Researcher: The target is an HxlR family transcriptional regulator from Nitrosomonadaceae.

Target sequence: MTKSNQISRSSCPVSCALDILGDKWTLLVVRDLIFFRKRYFGDFQNSPEKIATNTLSDRLKKLEECHLLLRRRDPANARKIIYMPTEKCVDLAPPIMELVRWGAKYVPESNVHENLVQRFEQDPVEFMGEIRLSLRKENEANKE

Starting antibody Fv: VH: QITLKESGPTLVKPTQTLTLTCTFSGFSLKTKPGIVSWIRQPPGKALEWLASILRNDKKRYNPSLKSRLTVTKDTSKNQVVLTMTNMDPVDTATYYCARAYGGGFAYWGQGTLVTVSS VL: DIQMTQSPSSLSTSVGDRVTITCRASQDIYPFLAWYQQKPGKAPKLLIYDADNLLSGVASRFSGSGSGTDFTFTISSLQPEDVATYFCQQALSYPLTFGQGTKLEIK

Predicted starting complex, target first:
């Protein structure tokens, strides 16, 4: 079985999504890209879950191959790589927010940042619009 | 369009209970629930957050004042009410109600100065 | 609790000058920071949320930047009506906390 010819375990969309996202680390990297504006390799390493260097490298590569992020050279420092979420990636914000709501309700040890949850619950369309607008402004600033 | 107005006593004696009411105009708390907060500012000093009532009616209180604070919402009157017990002269401040938008407080009442003295 | 520290505490400068105010959080607040303007005897006015998002109707001379712990508020060309106290607020978690403010005056 080759990667280009790999057949999904099933055609169920949940199963297909898990084939991309279904490990302990991938959704946390997506969380950091979307909500926490993490862009440099070191930023992701500083997240509290303490992802190992080789695991992070592998997950960033997978996300790029799945078109969930783009990498580019930092115009201000050519030795650094900027990892930017795509609009496909940003579409994962609502599912992640629903995971946050579930975790906050059922996992007693969890500590929710209620600001994000309340903004999502109050107006999900506006919440998504603000995320997309912020990303567009960041992309515009990087071009100049 | 959307306005908030604080009402209640402007002079309170030490140990008394302060009750302040925030009345909303230009929208309905029933149909557009959102975060409503009480924030105070002692003369010449920084703003201090007191309490919030969240869109799901959960309440959050400043931990340093939690035993003294109660916030409630009355959607039929379009009001949010703050109660603060055991007032002390150090509690003299302008009290504001505010409503959140986009991760900040975009809507503020004009504020009411509450003086606590004998 | 997240402490917010502003610098400078006061600033006196001329019309047309660039004004820079900084805010430092005691821990990572990502981009969840708001900036307010407050004129004497008035309620605060929200200018910027999420570090760099100008609220609709706010003049384009105001801008914000930063994430993590270090944030900057800028007025590109000071106008007479900008005389006020400016302060930041972290919007990440309760208890919500405010900077002590920066009083801006014109020479």
């Amino acid at each position: 079985m080759t990667k280009s010819n790999q057949i999904s375990r099933s055609s169920c969309p949940v199963s297909c999504a898990l084939d991309i996202l279904g490990d302990k680390w991938t959704l946390l990297v997506v969380r950091d890209l979307i909500f926490f504006r993490k862009r440099y390799f070191g930023d992701f390493q500083n997240s509290p879950e303490k992802i190992a260097t080789n695991t992070l490298s592998d997950r960033l590569k997978k996300l790029e191959e799945c078109h969930l992020l783009l990498r580019r050279r930092d115009p201000a420092n050519a030795r650094k790589i900027i990892y930017m979420p795509t609009e496909k990636c940003v579409d994962l914000a609502p599912p992640i927010m629903e995971l946050v709501r579930w975790g906050a309700k059922y996992v007693p040890e969890s500590n929710v940042h209620e600001n994000l949850v309340q903004r999502f619950e109050q107006d999900p369309v506006e919440f998504m619009g603000e995320i997309r607008l912020s990303l567009r402004k960041e992309n515009e600033a990087n071009k100049e | 369009q959307i306005t908030l107005k604080e009402s209640g006593p402007t002079l309170v004696k030490p140990t008394q209970t302060l009750t302040l009411t925030c009345t909303f105009s230009g929208f309905s708390l029933k149909t557009k629930p959102g975060i409503v907060s009480w924030i105070r500012q002692p003369p010449g000093k920084a703003l201090e957050w007191l309490a919030s009532i969240l869109r799901n009616d959960k309440k959050r209180y400043n931990p340093s004042l939690k035993s003294r604070l109660t916030v409630t919402k009355d959607t039929s009157k379009n009001q949010v009410v703050l109660t603060m017990t055991n007032m002390d002269p150090v509690d003299t401040a302008t009290y504001y109600c505010a409503r959140a938008y986009g991760g900040g407080f975009a809507y503020w009442g004009q504020g009411t100065l509450v003086t606590v003295s004998s | 609790d997240i402490q917010m520290t502003q610098s400078p505490s006061s600033l006196s400068t001329s019309v047309g000058d660039r004004v820079t105010i900084t805010c430092r959080a005691s821990q990572d607040i990502y981009p969840f920071l708001a900036w307010y303007q407050q004129k004497p005897g008035k309620a605060p006015k929200l200018l910027i949320y999420d570090a760099d998002n100008l609220l609709s109707g706010v003049a384009s001379r105001f801008s914000g930047s930063g994430s993590g712990t270090d944030f900057t508020f800028t007025i590109s060309s000071l106008q007479p009506e900008d005389v006020a106290t400016y302060f930041c607020q972290q919007a990440l978690s309760y208890p919500l906390t405010f900077g002590q403010g920066t009083k801006l005056e014109i020479k």

Modeller: None of these binders has been made or assayed; all structures and binding effects are predictions.

Researcher: Numbering each chain sequentially, what do VH G34->Q, VL F32->R and VL A91->Y do?

Modeller: Predicted affinity decreases sharply. In the parent sequence, VL F32 in CDR-L1 rests against target F36 and L116, a hydrophobic patch that probably suits arginine poorly. The variant has no reliable pose, so the cause is uncertain.

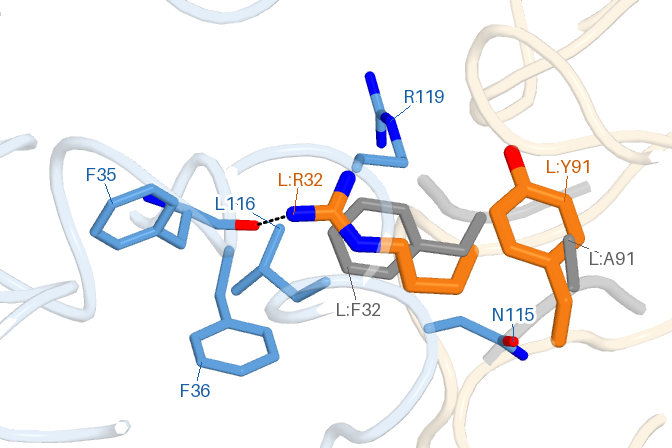
VL F32->R and A91->Y, old side chains gray and new orange, with target F36, N115 and L116 in blue. These views use one predicted model apiece and draw its polar contacts as dashes; the description keeps to bonds found in a majority of the models.

Researcher: And VH I35->T and R60->H with VL A91->Y?

Modeller: These are expected to hurt badly, again leaving no dependable pose. They replace VH I35, which contacts target Q118, and VH R60, which salt-bridges target E114. Both variants share VL Y91, which may be too bulky.

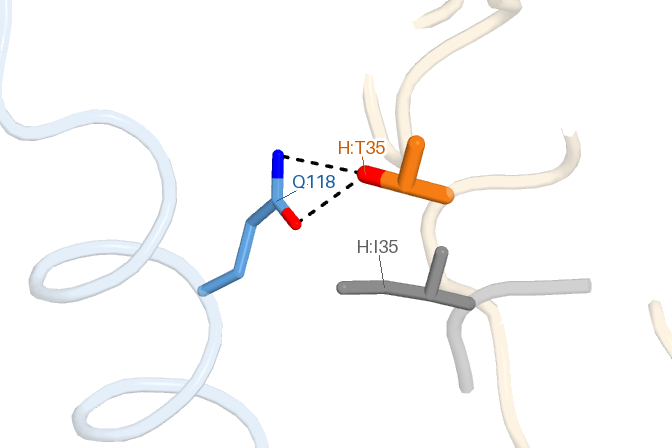
VH I35->T beside target Q118.

Researcher: What about VL A91->T and Y94->F in CDR-L3?

Modeller: Predicted affinity increases, and this becomes the parent sequence. VL T91 keeps the backbone hydrogen bond to target N115, while VL F94 settles against target E114, which tyrosine only grazed. Losing the hydroxyl may let the ring sit closer, though either swap could be responsible.

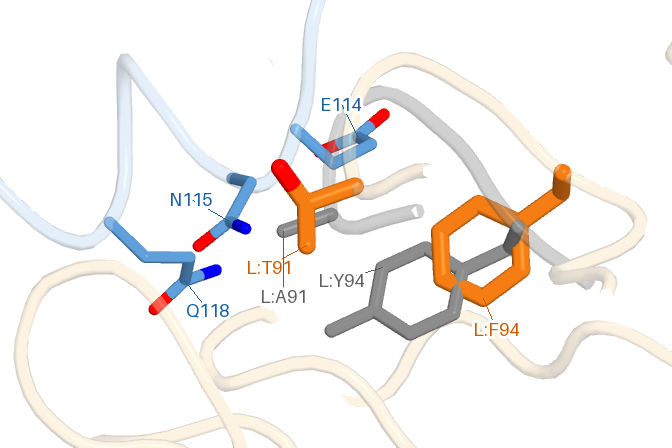
VL A91->T and Y94->F near target E114, N115 and Q118.

Researcher: In CDR-H3, VH A100->S, Y101->R and G102->L?

Modeller: Predicted affinity is essentially unchanged, so none is kept. VH R101 trades tyrosine's contact with target Q122 for a salt bridge to E126, and VH L102 reaches target E126 and E130. Covering those carboxylates with leucine might offset the bridge.

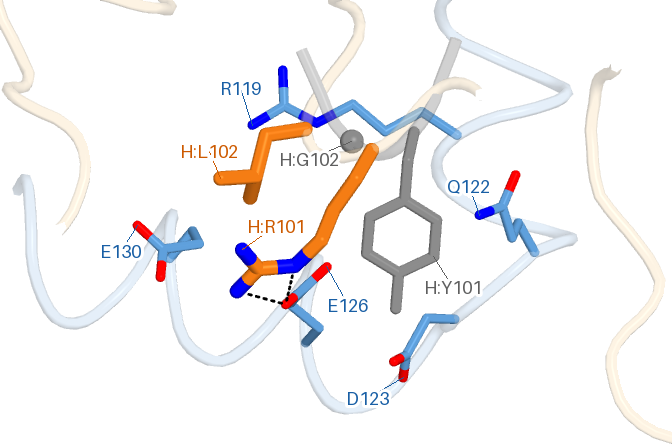
VH G102->L and Y101->R near target Q122, E126 and E130.

Researcher: VH R55->K with VL Y30->F?

Modeller: A large decrease in affinity is predicted. In CDR-H2, lysine loses arginine's salt bridge to target E121, though it gains backbone hydrogen bonds. VL F30 keeps tyrosine's contact with target F36 but loses K38. Even conservative swaps can remove contacts.

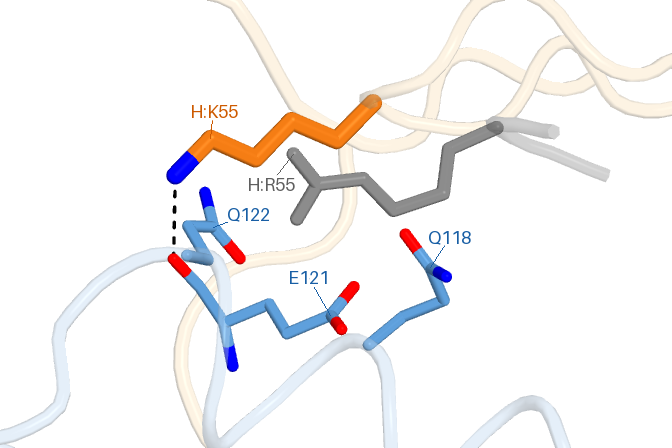
VH R55->K beside target Q118, E121 and Q122.

Researcher: VH R55->S with VL P31->Q and F32->Y?

Modeller: Together they are expected to help, and all enter the parent sequence. VL Q31 and Y32 both hydrogen-bond to the backbone of target F35, using donors that proline and phenylalanine side chains lack. The ring still covers target F36 and L116. VH S55 gives up the bridge to target E121 for a backbone hydrogen bond with Q118, so that bridge appears dispensable.

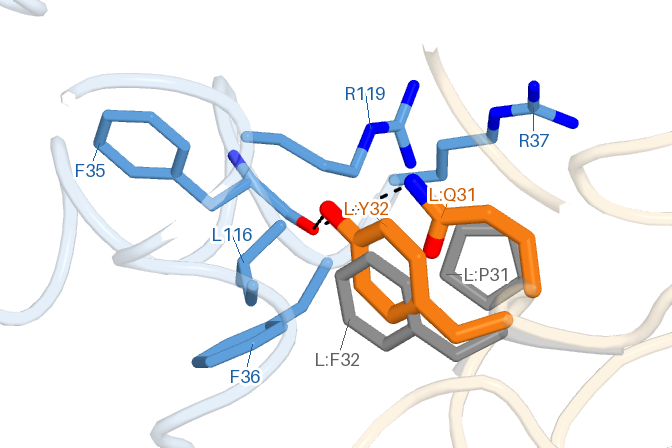
VL F32->Y and P31->Q near target F35, F36, R37 and L116.

Researcher: VH Y101->R with VL Q31->P?

Modeller: Modelled affinity holds level, and the parent sequence stays. Arginine turns packing against target E126 into a salt bridge, while proline forfeits the hydrogen bond to target F35. The effects may cancel.

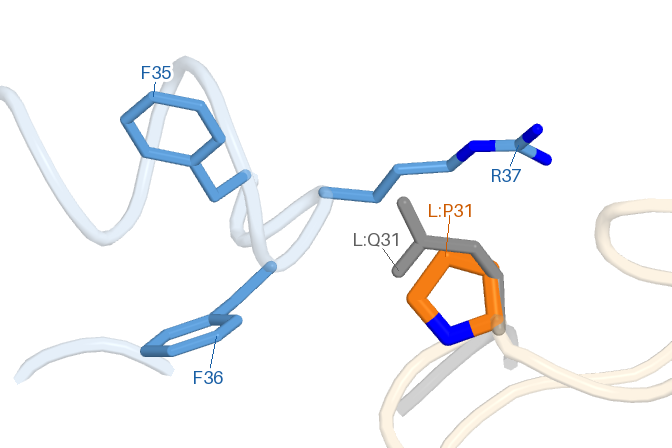
VL Q31->P beside target F35, F36 and R37.

Researcher: How do VL Y30->N and Y32->G fare?

Modeller: Predicted affinity falls steeply, with no trustworthy pose. Between them, the tyrosines cover target F35, F36, K38 and L116, a surface that asparagine and glycine are probably too small to fill.

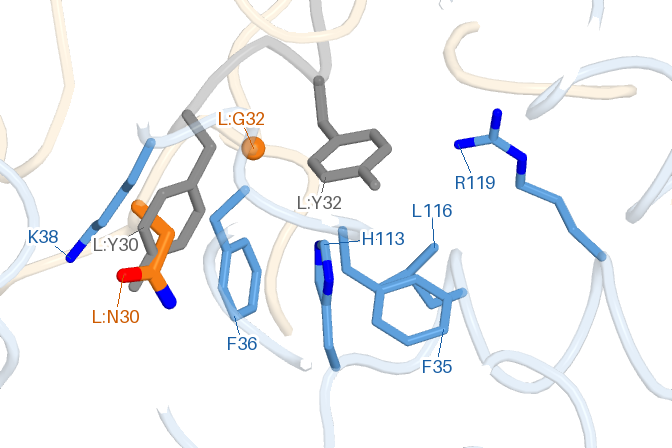
VL Y32->G and Y30->N near target F35, F36, K38 and L116.

Researcher: VH R99->K and VL D52->Q?

Modeller: They are expected to hurt. VH position 99 only brushes target Q122 either way. The likelier cause lies in CDR-L2, where neutral glutamine loses aspartate's salt bridge to target R37.

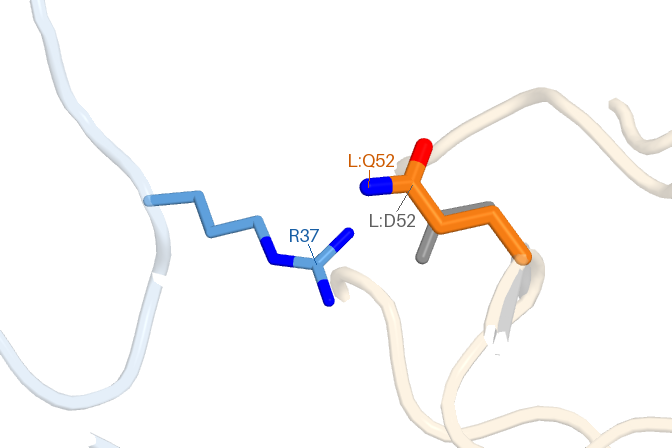
VL D52->Q beside target R37.

Researcher: VL Y30->M, Q31->Y and Y32->V?

Modeller: Computed affinity decreases greatly. VL M30 spreads across the hydrophobic patch, but VL V32 hardly reaches target L116, and both hydrogen bonds to target F35 vanish. Extra packing nearby apparently cannot compensate.

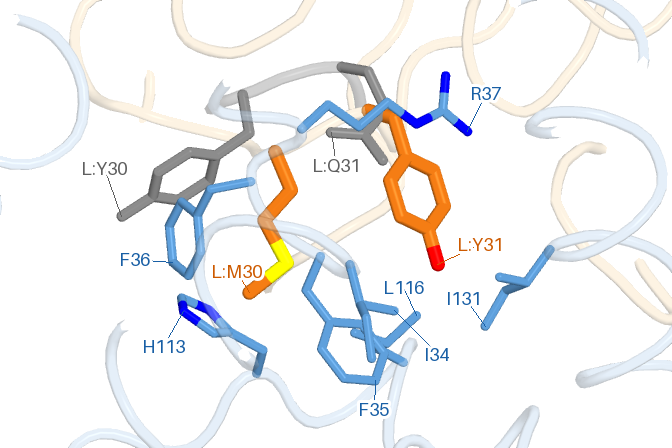
VL Q31->Y and Y30->M near target F35, F36, R37 and L116.

Researcher: VL Y30->V with D52->E?

Modeller: Predicted affinity decreases. Valine keeps target F36 but loses K38, and the longer acid pairs with target K137 instead of R37. The whole pose shifts too, making the loss hard to assign.

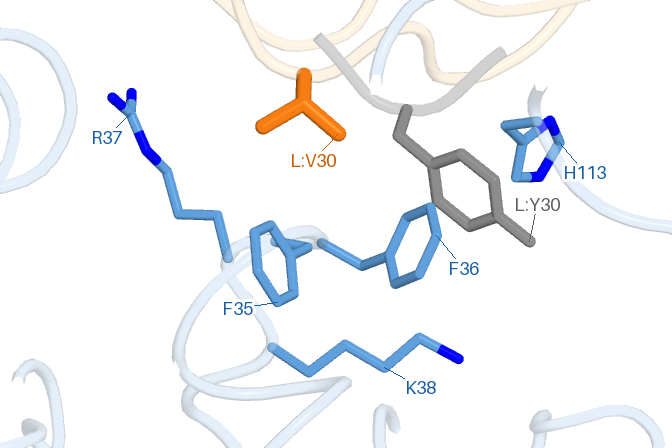
VL Y30->V beside target F36, R37 and K38.

Researcher: And VL Y30->F with Q31->Y?

Modeller: This pair is expected to hurt. VL F30 again loses target K38, while VL Y31 lies against target F35, F36 and R37 without glutamine's hydrogen bond. This edge of the patch seems to reward well-placed polar groups.

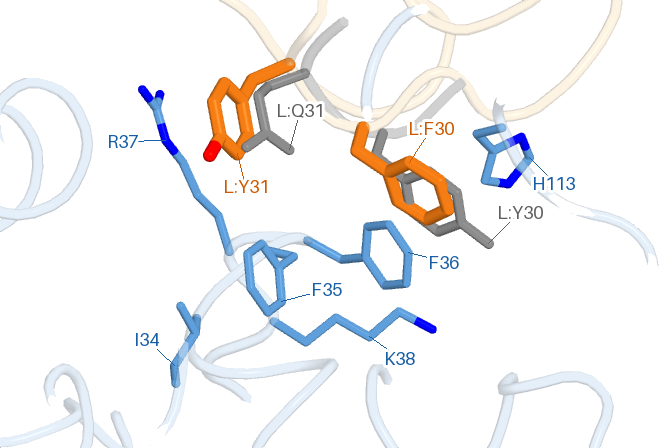
VL Q31->Y and Y30->F near target F35, F36, R37 and K38.

Researcher: VH G34->L and L54->H?

Modeller: Little change in affinity is predicted, and neither is kept. VH L34 finds no stable partner, and VH H54 loses leucine's contacts with target E114 and Q118. The VH R60 salt bridge and VL Y30's contact with target K38 also go. New packing of VH P33 and I35 against target Q122 may compensate.

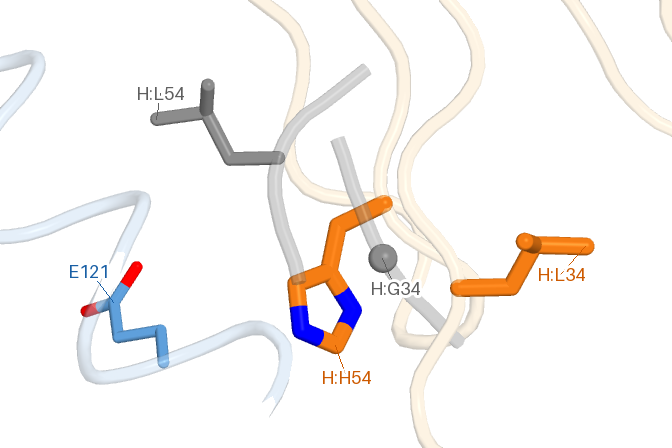
VH L54->H and G34->L with target E121, the old binder overlaid on the new pose.

Researcher: VH Y101->R with VL Y32->L and L92->Q?

Modeller: Modelled affinity decreases. The bridge to target E126 forms, but VL L32 loses tyrosine's packing and its bond to target F35. VL Q92 gives up leucine's contacts with target H113 and L116 and the backbone bond to N115. These losses probably outweigh the bridge.

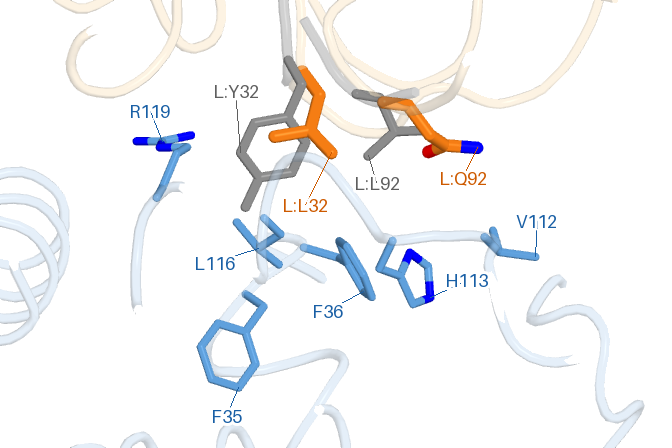
VL L92->Q and Y32->L near target F35, F36, H113 and L116.

Researcher: VH A100->G with Y101->R?

Modeller: Predicted affinity increases, and both join the parent sequence. VH G100 retains the backbone hydrogen bond to target Q122, while VH R101 salt-bridges target E126 where tyrosine only packed. Glycine's flexibility might help seat the arginine, but neither swap appears alone.

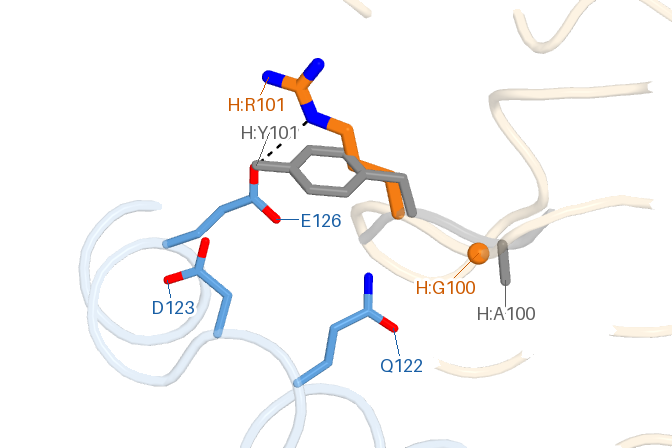
VH Y101->R and A100->G near target Q122, D123 and E126.

Researcher: VH R60->A and G102->E?

Modeller: They are expected to hurt. Alanine removes the salt bridge to target E114, and glutamate brings negative charge beside target E126 and E130, where repulsion is likely.

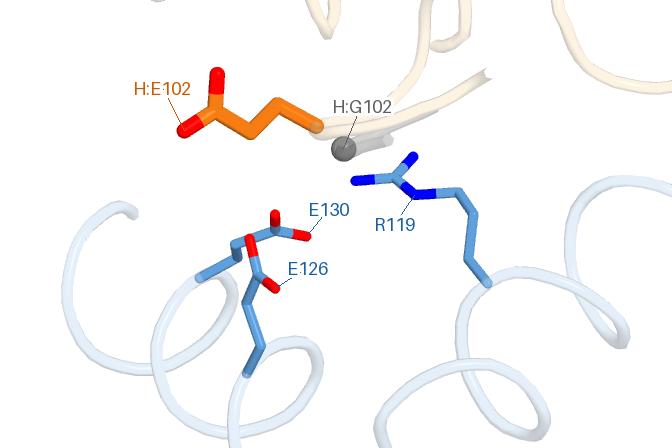
VH G102->E beside target R119, E126 and E130.

Researcher: VH R101->Y with VL Q31->F and S93->I?

Modeller: Predicted affinity goes down. Each swap replaces a polar interaction with packing: respectively, the salt bridge to target E126 and the hydrogen bonds to target F35 and H113. Nonpolar contact seems a poor substitute, though the separate costs are unknown.

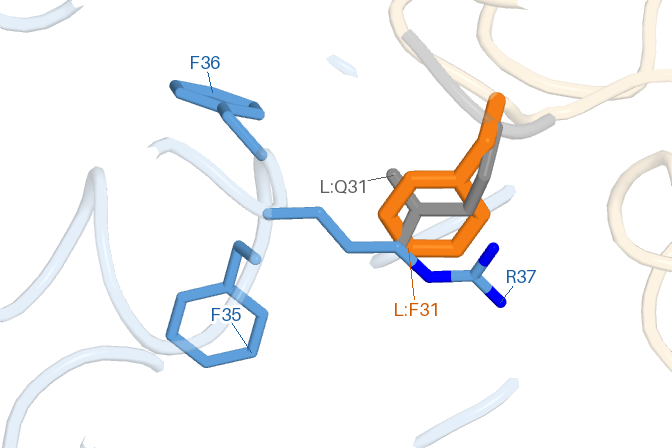
VL Q31->F beside target F35, F36 and R37.

Researcher: Which design is best overall?

Modeller: The one carrying VH R55->S, A100->G and Y101->R with VL P31->Q, F32->Y, A91->T and Y94->F. Its predicted affinity is far above that of the starting design.

Its sequence: VH: QITLKESGPTLVKPTQTLTLTCTFSGFSLKTKPGIVSWIRQPPGKALEWLASILSNDKKRYNPSLKSRLTVTKDTSKNQVVLTMTNMDPVDTATYYCARGRGGGFAYWGQGTLVTVSS VL: DIQMTQSPSSLSTSVGDRVTITCRASQDIYQYLAWYQQKPGKAPKLLIYDADNLLSGVASRFSGSGSGTDFTFTISSLQPEDVATYFCQQTLSFPLTFGQGTKLEIK

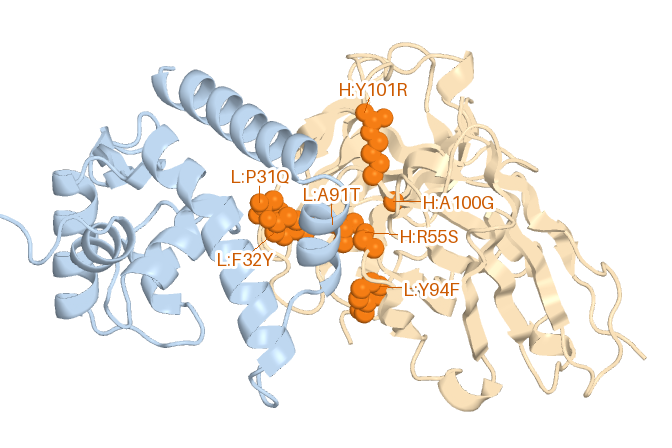
The final complex, target pale blue and binder pale orange, with side chains changed from the start as orange spheres.

Researcher: What does this target want from a binder?

Modeller: The predictions favor a CDR-L1 that combines rings with hydrogen-bond donors: VL Y30, Q31 and Y32 over target F35 to K38 and L116. They also favor complementary charges, with VL D50 facing target R119, VL D52 facing target R37 and K137, VH R60 facing target E114, and VH R101, next to a glycine, facing target E126. Along target H113 to N115, they prefer a compact VL T91, hydrophobic L92 and F94, and polar S93.

They argue against shrinking the CDR-L1 tyrosines, putting aromatics at VL 31 or 91, neutralizing VL 52, or placing an acid at VH 102. Because every variant combines swaps, these preferences for single positions remain inferences.